The target is triacylglycerol lipase from Anisakis simplex.

Target sequence: MLITDLLPALRRRPVILVNGMTSRVDHYADIRDYLKQRGYRDEELYGTTFGSAGNVSMFSVTMECDFSRRIRELIVAVNSFTNSKVDILAFSMGSPVARKAILGGICVDTGEELGAPLTSHVDTFVSVAGPNHGSFLCVFSFIRSCNALNGLICSSTYLADINSVKRYEGSRIFTIYSKDDEFAGYEVCGRLTTPIDGQDQGYEVGEILVQVEKYWAQR

Starting minibinder: MKKSLKFLTMKYIRDGKLSKEEFREFYLLVFGTADEEEFEELYEKLNTSEEIQENIRAYREAMK

Computed backbone of the complex, before any changes:
Amino acid sequence: MLITDLLPALRRRPVILVNGMTSRVDHYADIRDYLKQRGYRDEELYGTTFGSAGNVSMFSVTMECDFSRRIRELIVAVNSFTNSKVDILAFSMGSPVARKAILGGICVDTGEELGAPLTSHVDTFVSVAGPNHGSFLCVFSFIRSCNALNGLICSSTYLADINSVKRYEGSRIFTIYSKDDEFAGYEVCGRLTTPIDGQDQGYEVGEILVQVEKYWAQR
Amino acid sequence: MKKSLKFLTMKYIRDGKLSKEEFREFYLLVFGTADEEEFEELYEKLNTSEEIQENIRAYREAMK
Repeated sequence: MLITDLLPALRRRPVILVNGMTSRVDHYADIRDYLKQRGYRDEELYGTTFGSAGNVSMFSVTMECDFSRRIRELIVAVNSFTNSKVDILAFSMGSPVARKAILGGICVDTGEELGAPLTSHVDTFVSVAGPNHGSFLCVFSFIRSCNALNGLICSSTYLADINSVKRYEGSRIFTIYSKDDEFAGYEVCGRLTTPIDGQDQGYEVGEILVQVEKYWAQR
Repeated sequence: MKKSLKFLTMKYIRDGKLSKEEFREFYLLVFGTADEEEFEELYEKLNTSEEIQENIRAYREAMK
């Protein structure tokens, strides 16, 4: 083992992985393996899954306050443990939930107070295929994740809340998205759904998101 | 060849309807199980719900 392999790993900020739907164990392994190929080590990778674990459909879950509260707790815990800002890599519905976790304030569904923004705890925020401005599937009002309070219909109170403030998600804000995304879509309610107002850069890609979304959506 | 959620959804937005067979494909993709009573209820709502039709009109207007 070369000393340079140790130095990059020791200098990297911890990464919190926020999956948006029911996670399969091998899905986390794929993401972890990708980051390890890029030089990350196990002690720098932290993961969470909000909502139901296992085989429950992603459409049977909505953006509950408790999910954002648990992500807030993880951000604070990792920051305290490592004495470092965190990087956040948030996938699909995990993106708006992680954004609410950072924003803080009042949860639209419960009226609970989450606390002050955690912006200073986050260096780099990356949204991958996030339905930050809604999902095109929400033309179907019977889907639980599409409700007007804390769902992904583009006019929901939840989305209005997280989009009411610009540039709070971290020191650097990036989005990655694809025309072929099966859940969030591409254009929703007259705009690209994944880009975040005030972001540093958005990246439209064709390959990584398609593979991730196919694996996730079909399992 | 299987149809995707995106294909079925865009077809519904474009046409204002899905065949019963097409909606069954959609239903299985969304819910993962076959509950015939629930399926029939939702299919009826798909064709009669003013809320859903209004959502279609809104999405069409936003997309031109």

The structures described here are computed, and every reported effect comes from a model's assessment of the interface rather than from an experiment.

## Round 1: V30E + E51N

Binder V30, in helix 2, rests against target F59 and hydrogen-bonds through its backbone to target S57. Binder E51, in helix 4, touches target S141.

The variant is a poorer predicted binder, so the starting design remains the template, the running best on which each round builds. The model cannot place the variant confidently. A charge beside F59 may be unwelcome, though either swap could be responsible.

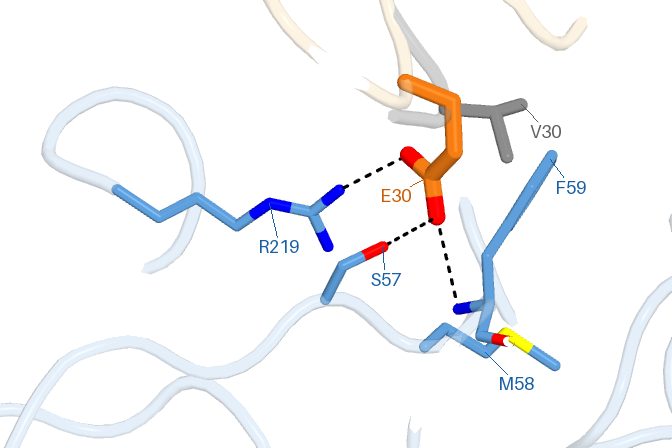
V30E near target S57, M58 and F59, with the old side chain gray, the new one orange and target residues blue. In every panel, a dashed line is a polar contact in that particular model; the text counts only contacts that most of the models share.

## Round 2: E25Q + A58F

Neither binder E25 in helix 2 nor A58 in helix 4 has a steady contact with the target.

This pair yields a better predicted binder and becomes the template. Q25 stays out of contact, while F58 reaches target C154. Binder Y59 also meets C154, and binder Y12 and M63 pick up target V139 and F136, respectively. The ring plausibly extends the hydrophobic interface, although it is not tested alone.

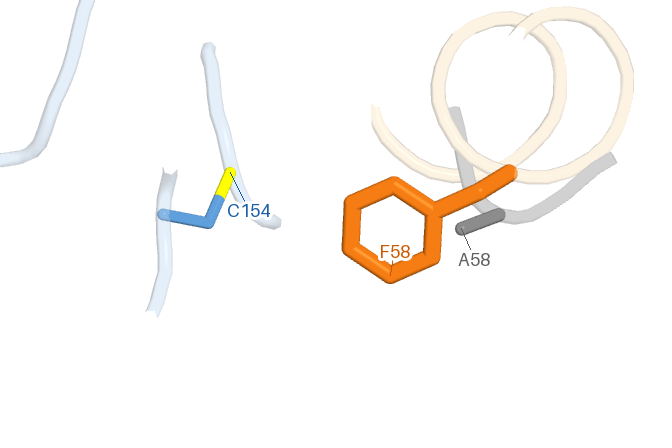
A58F beside target C154.

## Round 3: S4Y + V30M

Binder S4, in the opening loop, only grazes target E182. V30 now lies against both F59 and I143 on the target.

The result is a much poorer predicted binder. Y4 finds no lasting partner, and M30 keeps valine's contacts. Some contacts appear elsewhere, but binder F31, N55 and Y59 stop packing against target F142, V139 and C154, respectively. The longer methionine may nudge the helices out of position.

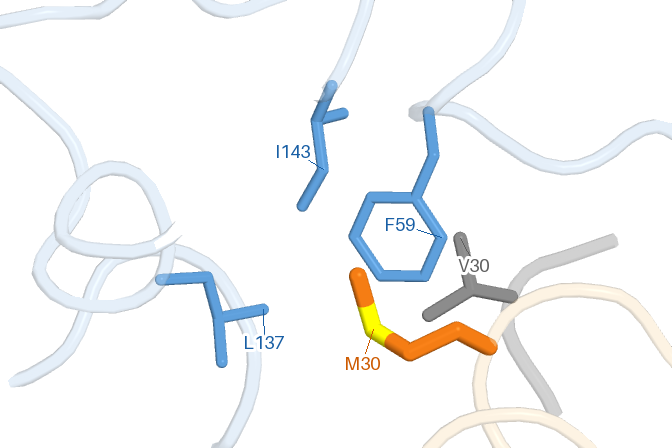
V30M with target F59, L137 and I143.

## Round 4: V30H + M63A

Alongside V30 on target F59 and I143, this round changes binder M63, which covers target F136 from the end of helix 4.

The template is again the better predicted binder. H30 trades S57 and I143 for target M58, hydrogen-bonding to its backbone, and still touches F59. A63 lets go of F136. The new hydrogen bond apparently does not make up for the lost nonpolar packing.

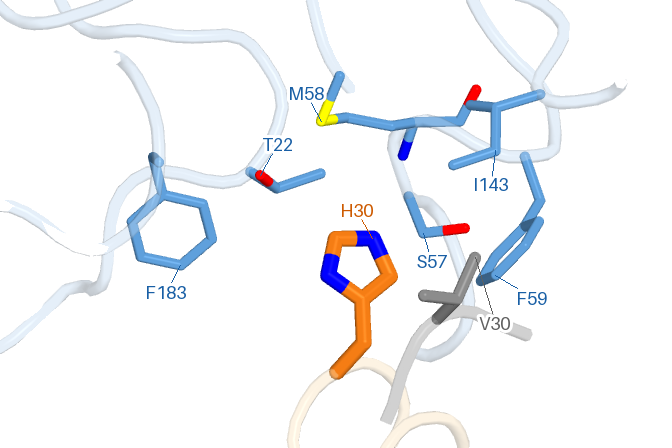
V30H among target S57, M58, F59 and I143.

## Round 5: V30R + F31V

These swaps change neighbors in helix 2: V30, on target F59 and I143, and F31, on target F142.

Together they make a far poorer predicted binder. R30 lies along target M58, F59 and F183, giving up I143 and the S57 bond, while V31 moves from F142 to F59. Every replacement for V30 has been larger and has fared worse, suggesting a snug site, though each came with a second swap.

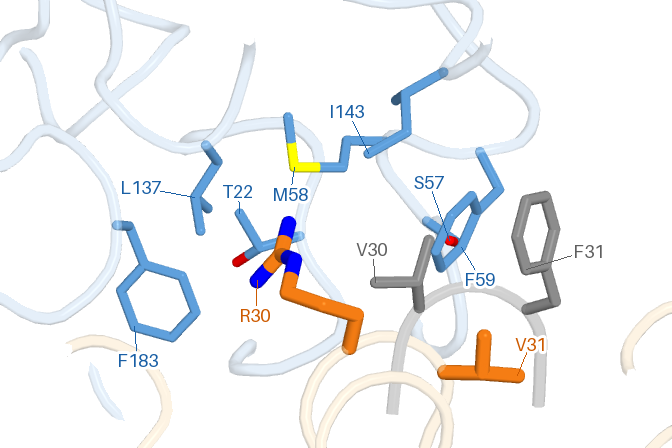
V30R + F31V near target M58, F59, I143 and F183.

## Round 6: T9S + K64R

Binder T9, in helix 1, nestles among target F136, L137 and F140. K64, at the binder's tip, brushes target E187.

This design is a much poorer predicted binder. S9 retains only F136, R64 has no steady contact, and binder M63 slips off F136. Serine lacks threonine's methyl group, which probably helps fill this hydrophobic hollow.

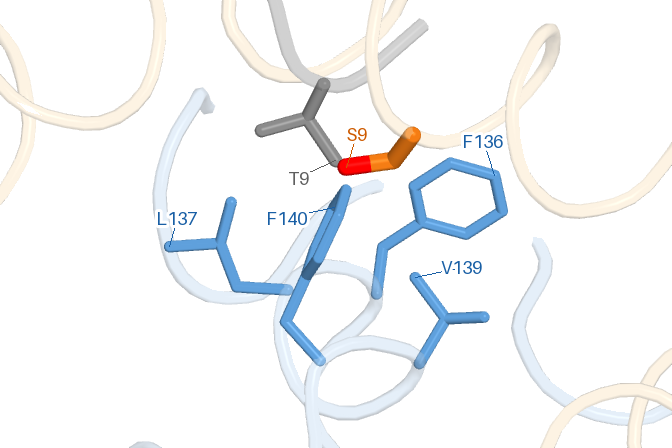
T9S with target F136, L137 and F140.

## Round 7: F26Y + N55V

Binder F26, in helix 2, packs against target F140 and F142. N55, in helix 4, touches target V139 and hydrogen-bonds to its backbone.

A far poorer predicted binder emerges, with no dependable placement on the target. Tyrosine may force a polar group into an oily cluster, and valine has no side-chain group for hydrogen bonding. Either could be costly.

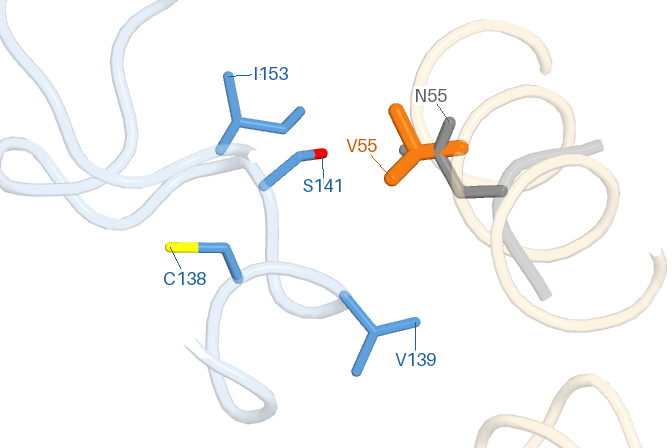
N55V near target C138, V139 and S141.

## Round 8: T9L + K64R

Binder T9, held among target F136, L137 and F140, now becomes leucine, and K64 near target E187 again becomes arginine.

The variant is a much poorer predicted binder, and its docking is uncertain. With both a smaller and a larger residue faring badly, position 9 may demand a close fit. However, both rounds include K64R, so its share is unknown.

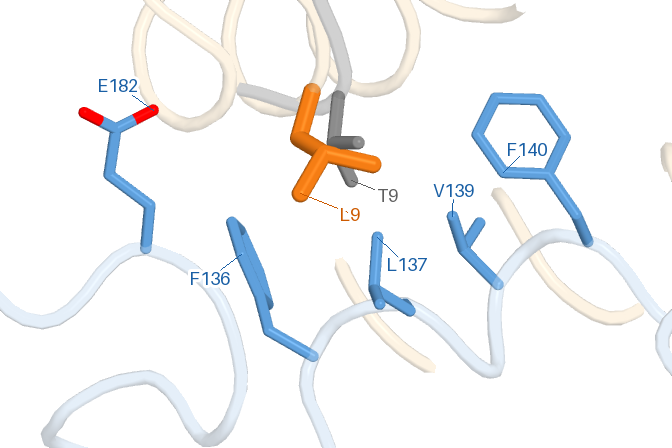
T9L near target F136, L137 and F140.

## Round 9: K6Q + T9I

Binder K6, in helix 1, lies against target F136, D180 and E182. It forms a salt bridge with D180 and hydrogen bonds involving K179 and E182. T9 occupies its hydrophobic hollow.

This too is a far poorer predicted binder. Q6 keeps the packing and the bond to K179's backbone, but loses the salt bridge and the E182 bond. I9 no longer touches F140. The acidic loop probably prefers a positive partner, and even isoleucine, branched like threonine, seems an imperfect fit.

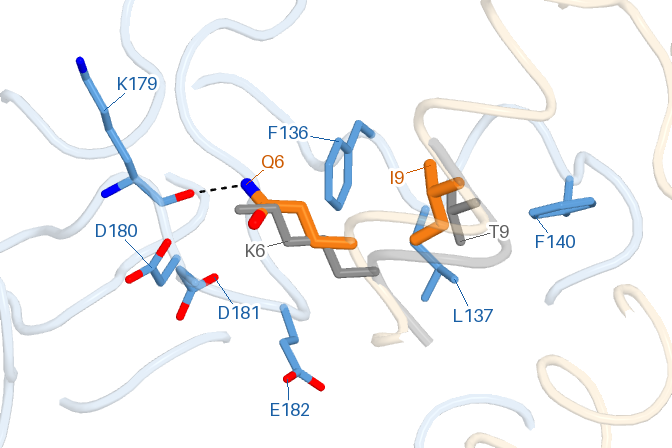
K6Q + T9I with target F136, L137, F140 and the loop from K179 to E182.

## Round 10: S4H + N55M

Binder S4 makes only glancing contact with target E182, whereas N55 both touches and hydrogen-bonds to target V139.

The pair gives a poorer predicted binder. H4 has no steady partner, and binder M63 loses target F136. M55 packs against target V139 and I153 but drops the hydrogen bond. As with valine, a nonpolar side chain seems unable to replace asparagine's amide.

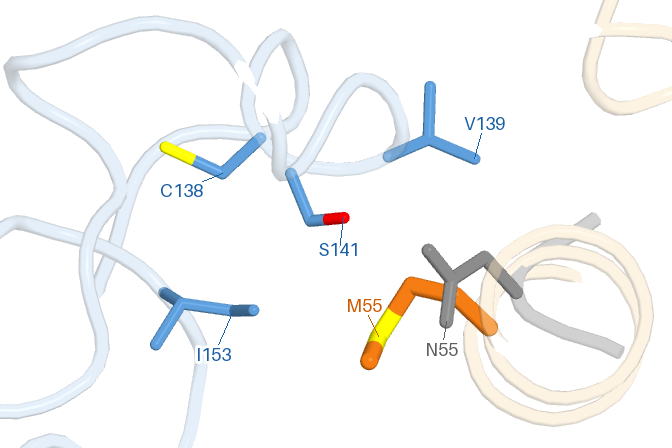
N55M beside target V139 and I153.

## Round 11: L42W + E51T

Binder L42, in helix 3, leans on target F142, and E51 lightly touches target S141.

The swaps produce a much poorer predicted binder. W42 still meets F142, but binder F31 no longer does, and T51 has no stable contact. The bulky tryptophan may crowd the residues surrounding F142, though shortening E51 could also matter.

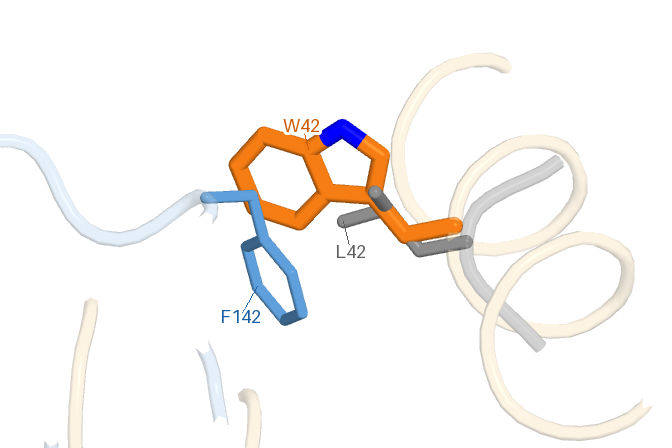
W42 from the L42W swap, next to target F142.

## Round 12: N47E + I56A

Binder N47, in helix 3, has no regular target partner, and I56, in helix 4, just skims target V139.

The outcome is a better predicted binder, which takes over as the template. E47 stays off the target and A56 still only skims V139, so the contacts do not explain the gain.

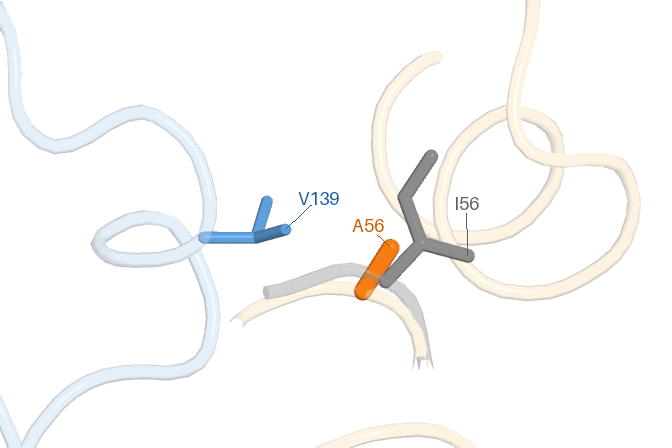
I56A near target V139.

## Round 13: K17E + I52L

Binder K17 sits in a loop with no steady target contact. I52, in helix 4, is among the residues around target F142.

This variant is a better predicted binder, and both swaps join the template. E17 remains uninvolved and L52 keeps the F142 contact. Leucine might fit more comfortably or favor the helix, but the contacts reveal no clear cause.

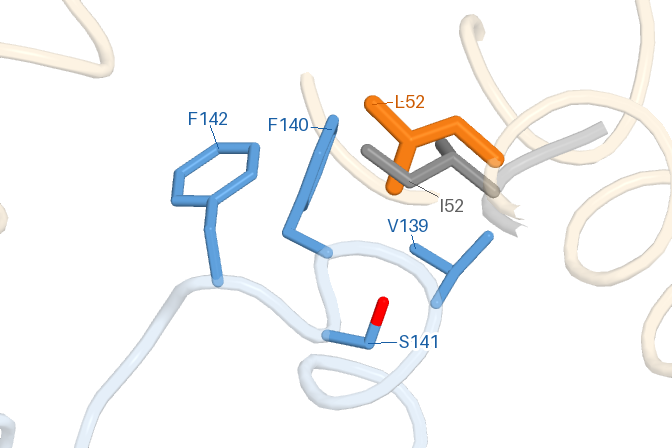
I52L with target V139, F140, S141 and F142.

## Round 14: F26R + E51Y

Binder F26 spans target F140 and F142, and in this template E51 hydrogen-bonds to target S141.

The design is a far poorer predicted binder, for which the model settles on no reliable arrangement. Like tyrosine before it, arginine at 26 would bring polarity into an aromatic cluster. Replacing E51 may also cost the S141 bond.

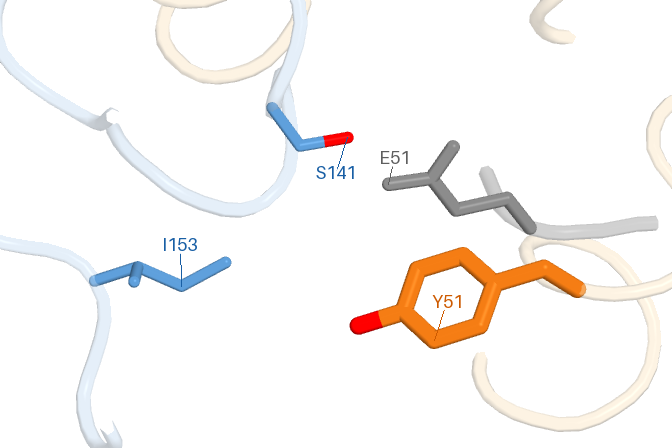
E51Y near target S141 and I153, with the variant laid onto the earlier design's pose.

## Round 15: I13F + F58A

Binder I13, in helix 1, touches target V139, and F58 rests on target C154.

Compared with the template, this is a much poorer predicted binder. F13 keeps V139 and adds target F136, but A58 loses C154, as does binder Y59. That mirrors round 2 and supports a role for the ring at 58, although F13 may carry its own cost.

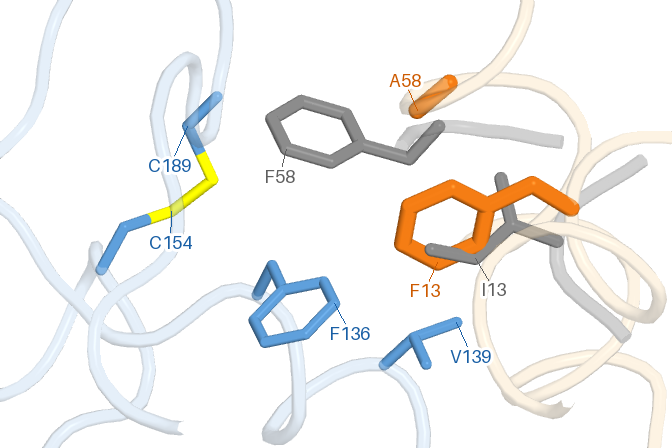
I13F + F58A with target F136, V139, C154 and C189.

## What the target wants

The best design comes from round 13 and carries K17E + E25Q + N47E + I52L + I56A + A58F. It is a far better predicted binder than the start, with a confidently modelled interface.

Final sequence: MKKSLKFLTMKYIRDGELSKEEFRQFYLLVFGTADEEEFEELYEKLETSEELQENARFYREAMK

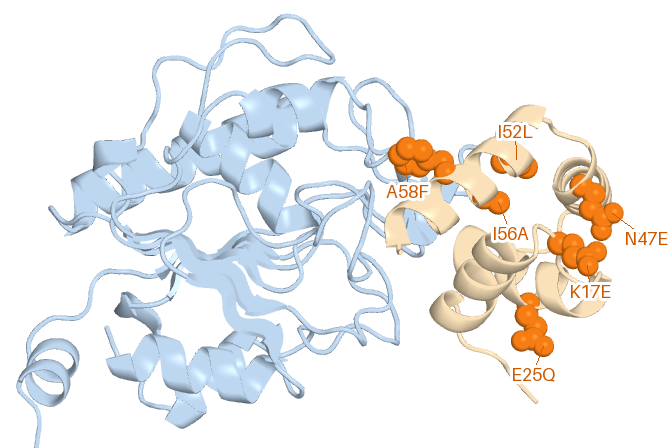
The final complex, with the target pale blue, the binder pale orange and the side chains that differ from the start as orange spheres.

The predictions favor a close hydrophobic fit around the target's F136 to I143 stretch. Binder T9 sits among F136, L137 and F140, compact V30 meets F59 and I143, and F23, F26, F31, L42 and L52 enclose F142. At the edge, aromatic binder residues F58 and Y59 cover target C154.

They also favor keeping specific polar partners: positively charged binder K6 by the target's acidic loop, the N55 amide at the backbone of target V139, and E51 at target S141.

The changes to avoid appear to be extra bulk at binder positions 30 and 42, polar groups at 26, resizing T9, nonpolar residues at 55 and removing the ring at 58. Since every swap came in a pair, these preferences remain inferences.